Side-chain swaps in a nanobody against a DUF559 domain-containing protein

The target, a DUF559 domain-containing protein from Robertkochia marina: MWKGANQQTFLKARELRRHTTESESVMKTLLNSNQFKAYKFRYQHPLGIYIVDFYSHRLQLVIEVDGEYHNTKKQIEFDNKRTEFLEYHNLKVIRFSNRMVLNNIKQVELALRSLIENNFPSAL

The starting nanobody (numbered sequentially, like the target): QVQLQESGGGLVQPGGSLRLSCAASGDVSSINVMGWYRQSPGKQRELVATILVKGGIAHVYSVKGRFTISRENAKNAWYLQMNSLKPEDTGVYYCHARVGERGQSWGQGTQVTVSS

Backbone model:
């Protein structure tokens, strides 16, 4: 009786996890490309007790790829302490959806170039 | 070329709301990233929010949940709805567009002042 609803929920969760893994791989490839590699983005980087998807120390920039606006794959269940930590360390955070990264990576690239060019001109 | 014109800035009390507007003219079909930046006194200019042609949104973490970027394609315009304003939100707000591969366009800026 519940199997149909539970199966759909399970299949949806599986699909979301697969897209998250794929989108993080696509973003990692972009950040390792010639135009971004100098910023040394580190994948799944620890910041205190939290883990962020991508971090550049040089830029003080966190990039997160999230289907639900939150980084759910690291089991960061609550943003309160995480939010306080990021704000206290004055880190910039930009988030992209899994769909945007998988389907519109060129626009993601242009947004990142704009952010870097306009907030970190000496980093160019 | 793309020209941008901001409007909607002004003086507001803490906790208040303000809506900034950016109107684009010229070669608007080549815009692929739209956004808002701000510069507070004594600080570097910073991204506030950005919206992509395909609908992705990014926010600076300190404004999460208070500011919303949106666009109106029929008017070639995008907006920044600012709620629960704080004195630290005081600054000059610039609309921004990335145009093609290497082009950018900026508005002249609009002052937002949040004071008790």
């Amino acid at each position: 009786m519940w199997k149909g609803a539970n199966q759909q929920t399970f299949l949806k969760a599986r699909e979301l996890r697969r897209h998250t893994t794929e989108s993080e791989s696509v973003m990692k490839t972009l950040l390792n490309s010639n135009q971004f590699k100098a910023y040394k983005f580190r994948y799944q980087h620890p910041l205190g007790i939290y883990i962020v998807d991508f971090y550049s120390h040089r830029l003080q920039l966190v990039i997160e790829v999230d289907g639900e606006y939150h980084n759910t794959k690291k089991q960061i269940e609550f943003d309160n302490k995480r939010t306080e930590f990021l704000e206290y360390h004055n880190l910039k955070v930009i988030r992209f959806s899994n769909r945007m990264v998988l389907n519109n990576i060129k626009q993601v690239e242009l947004a990142l170039r704009s952010l870097i060019e306009n907030n970190f001109p000496s980093a160019l | 070329q793309v020209q941008l014109q901001e409007s909607g800035g002004g003086l507001v009390q803490p906790g208040g709301s303000l809506r900034l507007s950016c109107a684009a003219s010229g070669d608007v079909s080549s815009i692929n990233v739209m956004g808002w930046y701000r510069q507070s006194p004594g600080k570097q200019r910073e991204l506030v929010a950005t919206i992509l042609v395909k609908g992705g949104i990014a926010h600076v973490y300190s404004v999460k949940g208070r500011f919303t970027i949106s666009r109106e394609n029929a008017k070639n315009a995008w907006y920044l709805q600012m709620n629960s304003l704080k004195p630290e939100d005081t600054g000059v707000y610039y609309c921004h567009a990335r145009v093609g591969e290497r082009g950018q366009s900026w508005g002249q800026g609009t002052q937002v002042t949040v004071s008790s």

Every structure and effect described here was computed rather than measured, each outcome resting on an assessment of a predicted interface.

1. V28I and I57A together likely made the nanobody a tighter binder than the starting design, and this variant became the incumbent. Position 28, in CDR1, had no steady target contact before or after. In CDR2, Ile57 had grazed target Arg95, whereas Ala57 grazed Met100, and binder Ala58 gained packing against target Phe96. A smaller residue may have let CDR2 settle closer, but neither swap was tested alone.

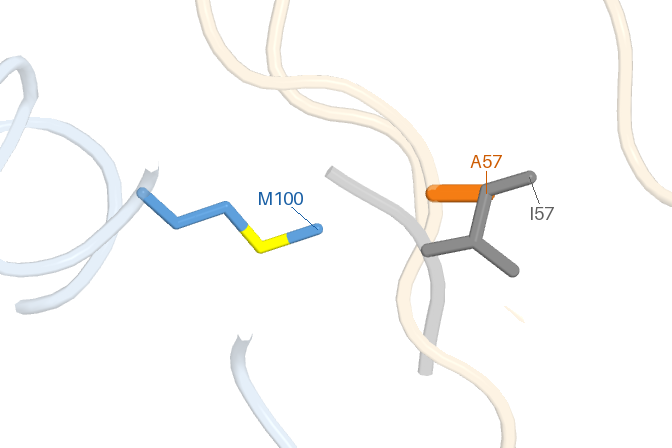
I57A beside target Met100, with the old side chain gray, the new one orange and the target blue. Only one of the repeated predictions is pictured each time, with dashes for its possible hydrogen bonds; the discussion ignores those that don't recur across predictions.

2. The next swap was A57L, and predicted affinity for the target worsened. Leucine only brushed target Ser97 and Met100, while its neighbour Ala58 lost its packing against target Ile94 and Phe96. Bulk at 57 apparently displaced a more useful contact next door.

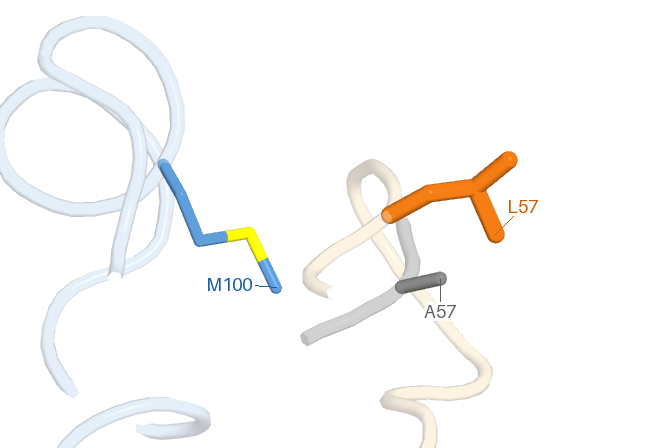
A57L beside target Met100.

3. With G55Q, in CDR2, modelled affinity declined from the incumbent's. Glycine had lain lightly against target Met100, Asn104 and Gln107, but glutamine found no steady partner, and contacts elsewhere were both gained and lost. The loop may need glycine's small size or backbone freedom here.

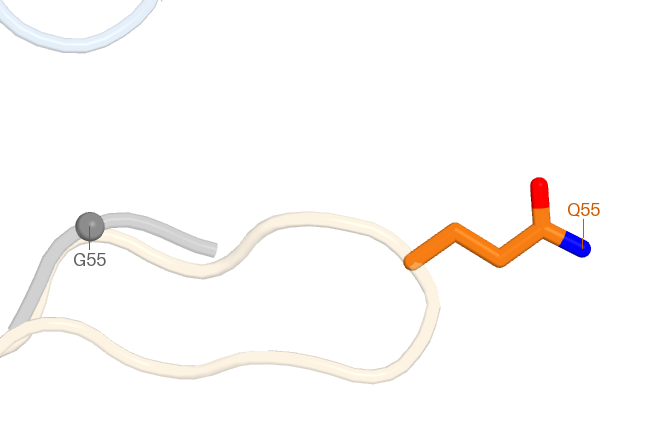
G55Q, with the old binder laid onto the new pose.

4. The variant with G56R and A58G was dropped, being predicted to bind far worse. Within CDR2, Arg56 brought a positive charge near target Arg99, and Gly58 lacked the methyl group that had rested on target Ile94 and Phe96. Repulsion, lost hydrophobic packing or both could have been responsible.

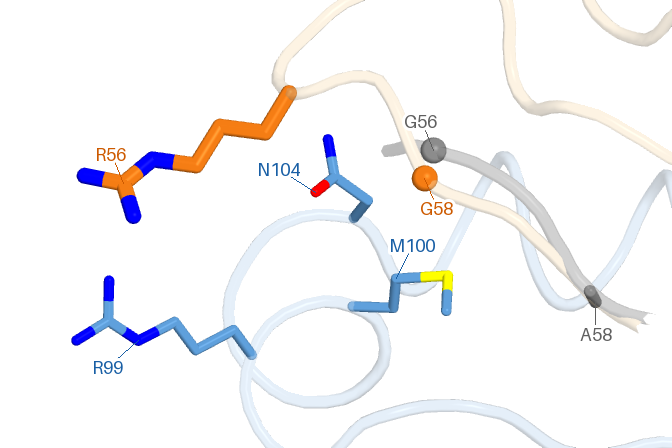
G56R and A58G near target Arg99, Met100 and Asn104, with the old binder laid onto the new pose.

5. The binder with T50Y and L52Y was expected to bind far less avidly than the incumbent. In CDR2, Thr50 had just reached target Ile94, and Leu52 had nestled against target Gln107 and Val108. The variant could not be placed reliably on the target, so crowding by the two aromatic rings was only a guess.

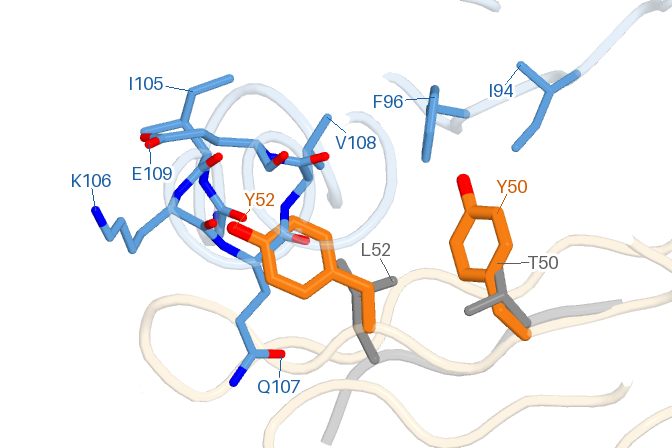
T50Y and L52Y laid onto the earlier design's pose, near target Ile94, Phe96, Gln107 and Val108.

6. L52E greatly weakened predicted binding. No dependable binding mode emerged to show new contacts. Leucine had lain against target Gln107 and Val108, and a carboxylate would probably have been costly to bury in that partly nonpolar site.

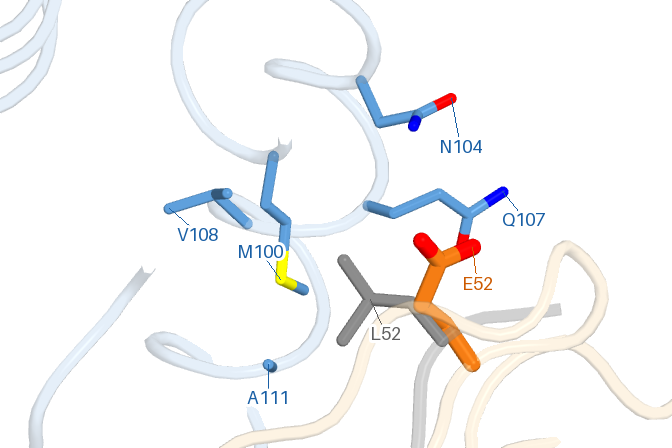
L52E among target Met100, Asn104, Gln107, Val108 and Ala111.

7. A57Y with E101W likely made a far looser binder, whose position on the target was uncertain. Ala57 had only skimmed target Met100, while Glu101, in CDR3, had formed salt bridges with target Lys106 and Arg113. Trouble from a large residue at 57 would agree with A57L, although tryptophan could also have contributed.

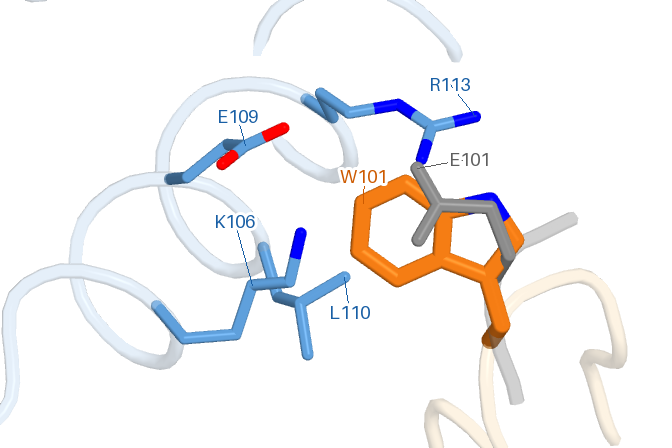
E101W near target Lys106, Glu109, Leu110 and Arg113.

8. R98E came next, and computed affinity worsened sharply. In CDR3, Arg98 had packed against target Leu110 and Arg113, hydrogen-bonded to Ser114 and formed a salt bridge with Glu117. The variant gave no trustworthy complex. Although an acid might have suited target Arg113, losing arginine's reach and its pairing with Glu117 presumably mattered more.

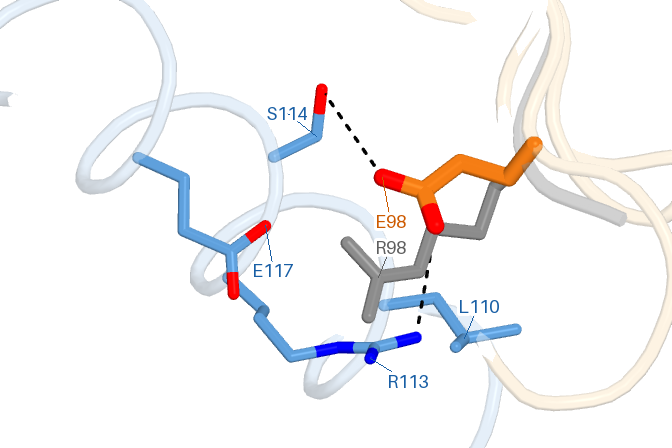
R98E with target Leu110, Arg113, Ser114 and Glu117.

9. For K54F, in CDR2, predicted affinity fell below the incumbent's. Lys54 had made backbone hydrogen bonds to target Asn104 and Gln107. Phenylalanine kept only the latter and packed against Gln107, while binder Leu52 lost contact with target Val108. The ring may have shifted the loop, though these small changes did not clearly explain the decline.

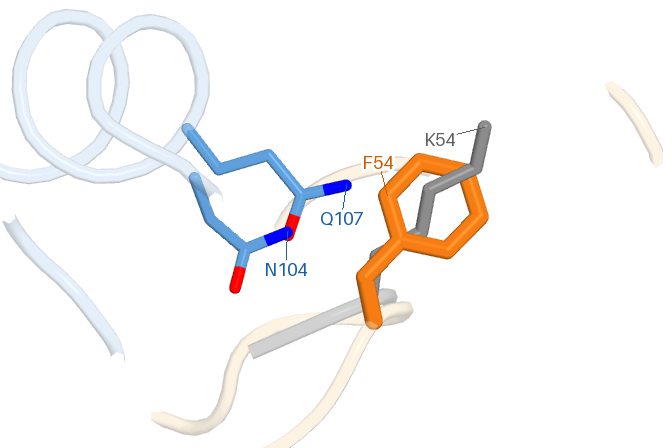
K54F beside target Asn104 and Gln107.

10. The V53N variant was predicted to bind better and was kept as the incumbent. Both valine and asparagine at this CDR2 position made a backbone hydrogen bond to target Gln107. The bond to target Asn104 passed from binder Lys54 to Gly55, and framework Tyr37 gained one to target Asn118. Since asparagine added no contact of its own, its benefit was probably indirect.

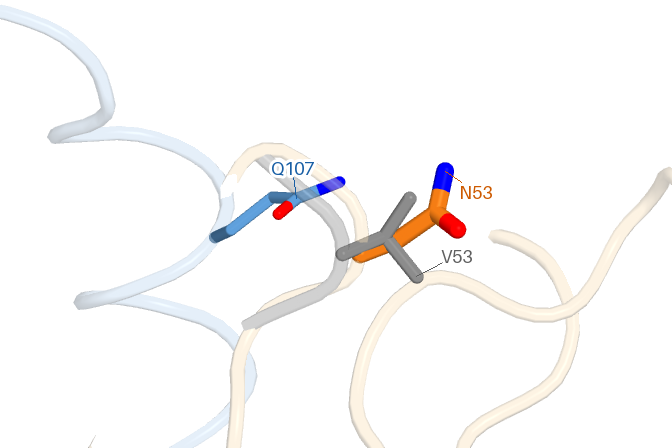
V53N beside target Gln107.

11. With L52I and K54E, the nanobody was expected to bind less avidly than the incumbent. Both new residues added packing against target Asn104, and Glu54 added a hydrogen bond to Gln107. However, binder Asn32 and Val33 lost their contacts with that same glutamine. Local gains in CDR2 may thus have come at the expense of CDR1.

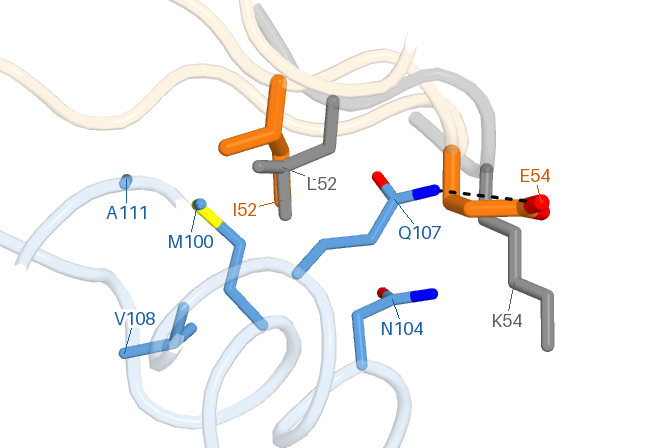
L52I and K54E with target Met100, Asn104, Gln107, Val108 and Ala111.

12. E101Y left predicted binding about unchanged, and the incumbent stayed. Glutamate's salt bridges to target Lys106 and Arg113 disappeared, but so did its closeness to the like-charged Glu109, and tyrosine leaned on target Leu110. These effects plausibly cancelled, as exposed salt bridges often contribute little in water.

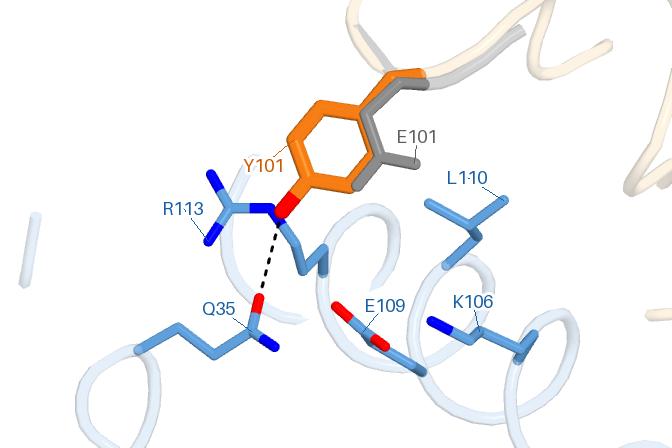
E101Y near target Lys106, Glu109, Leu110 and Arg113.

13. H59Q likely made the binder neither tighter nor looser, and it was not adopted. At this CDR2 position, histidine and glutamine alike made only glancing contact with target Val93, Ile94 and Arg95, so there seemed little to gain or lose.

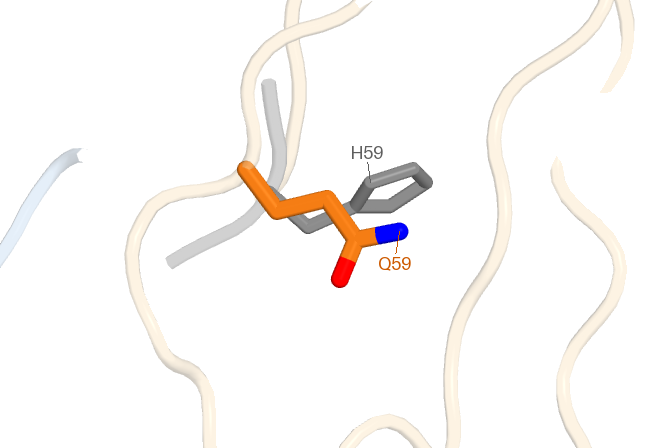
H59Q in close-up.

14. A58L was paired with G100V, and modelled affinity worsened greatly. Leu58 added target Arg95 and Met100 to alanine's contacts, while Val100 in CDR3 lost glycine's faint touch on target Leu110. Binder Asn32 and Gly55 lost backbone hydrogen bonds to target Gln107 and Asn104, respectively. Leucine may have propped the interface open, but valine's share was unknown.

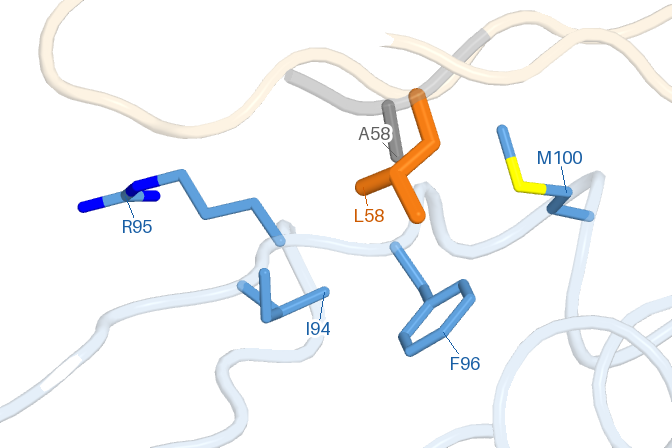
A58L with target Ile94, Arg95, Phe96 and Met100.

15. With A58P and H59Q, predicted affinity improved on the incumbent's, and both swaps were carried forward. Pro58 kept alanine's packing against target Ile94 and Phe96 and also reached Met100. Gln59 formed a backbone-to-backbone hydrogen bond with target Arg95, which histidine had merely brushed. Because H59Q alone had been neutral, the gain seemed to require proline, whose compact ring may have held the loop against the target strand.

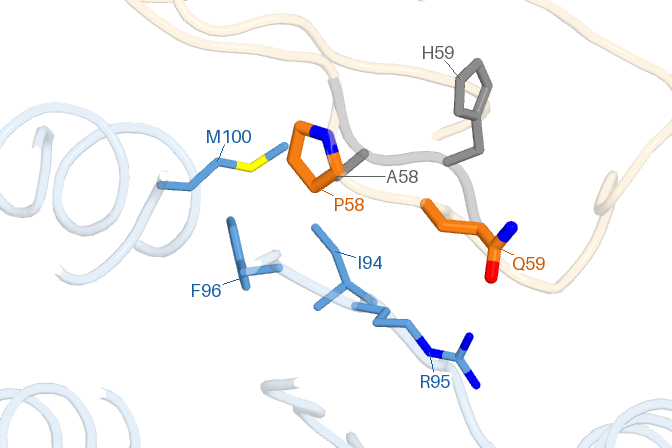
A58P and H59Q with target Ile94, Arg95, Phe96 and Met100.

16. P58E greatly weakened computed binding. Glutamate hydrogen-bonded to target Ser97 and still touched Met100, but it left Ile94 and Phe96, and framework Glu46 lost its salt bridge to target Lys92. The new polar bonds apparently could not repay the lost hydrophobic packing.

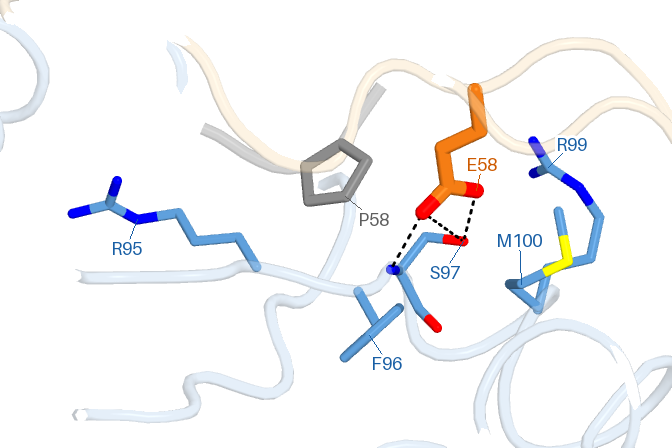
P58E near target Phe96, Ser97 and Met100, with the old binder laid onto the new pose.

17. The binder with V33M and Q59W was expected to bind less avidly than the incumbent. In CDR1, Met33 added target Gln107 to valine's contacts with Leu110 and Ala111. Trp59 kept the backbone bond and spread over target Val93 and Arg95. Meanwhile, binder Leu47 and Lys54 lost backbone hydrogen bonds to target Lys92 and Gln107, respectively, suggesting that one or both larger residues disturbed the fit.

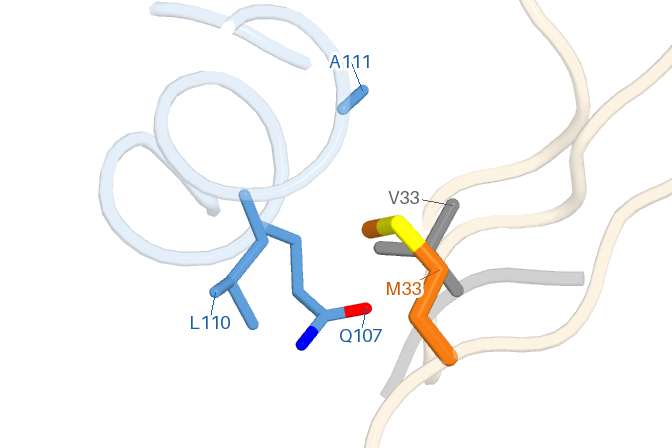
V33M with target Gln107, Leu110 and Ala111.

18. N32T with G100A left predicted binding essentially unchanged, so neither was retained. In CDR1, Thr32 kept asparagine's packing against target Leu110 but lost the backbone hydrogen bond to Gln107. Binder Ala100, like glycine, only grazed Leu110. Both positions seemed to tolerate these modest changes, at least together.

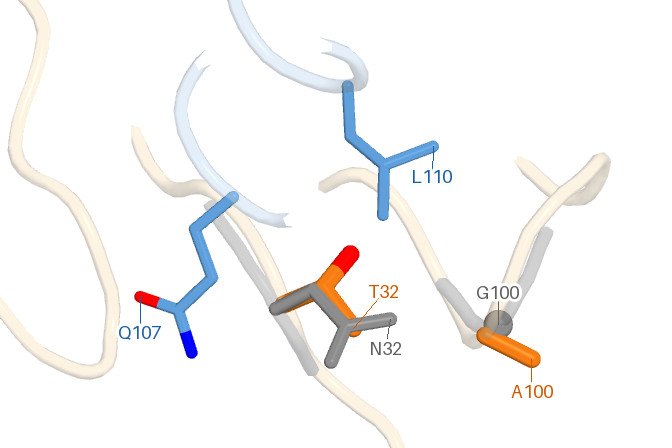
N32T and G100A near target Gln107 and Leu110.

The best design overall was variant 15, which carried V28I, V53N, I57A, A58P and H59Q. It had a confidently modelled interface and was predicted to bind far better than the starting nanobody.

Its sequence: QVQLQESGGGLVQPGGSLRLSCAASGDISSINVMGWYRQSPGKQRELVATILNKGGAPQVYSVKGRFTISRENAKNAWYLQMNSLKPEDTGVYYCHARVGERGQSWGQGTQVTVSS

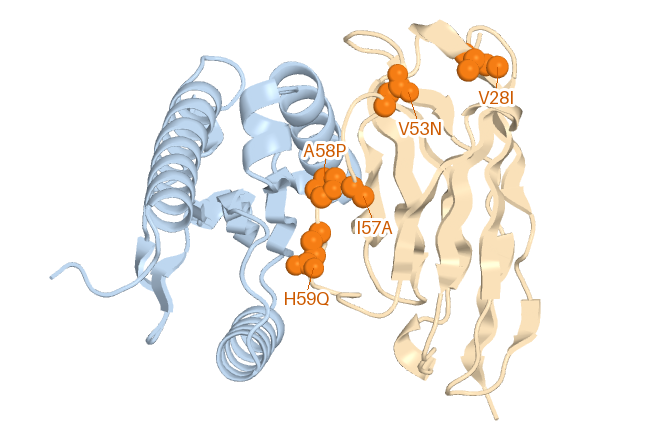
The whole final complex, with the target pale blue, the binder pale orange and the side chains that differ from the start as orange spheres.

Along the target strand from Lys92 to Phe96, the predictions favored compact hydrophobic packing and backbone pairing. Binder Pro58 covered target Ile94, Phe96 and nearby Met100, while binder Gln59 and Tyr61 paired with the strand's backbone. The rest of CDR2 did best with leucine at 52, asparagine at 53, lysine at 54 and small residues at 55 to 57.

Along the target helix, the predictions favored arginine at binder position 98, facing Ser114 and Glu117, with modestly sized residues at 32 and 33 against target Leu110. Binder position 101 accepted glutamate or tyrosine. Binder Tyr37, Glu46, Leu47, Tyr61, Gln104 and Trp106 also carried the interface, but were never varied.

The clearest things to avoid were glutamate at 52, 58 or 98, phenylalanine at 54, and added bulk at 55 or 57. Larger side chains that gained contacts of their own often came with losses elsewhere and weaker predicted binding.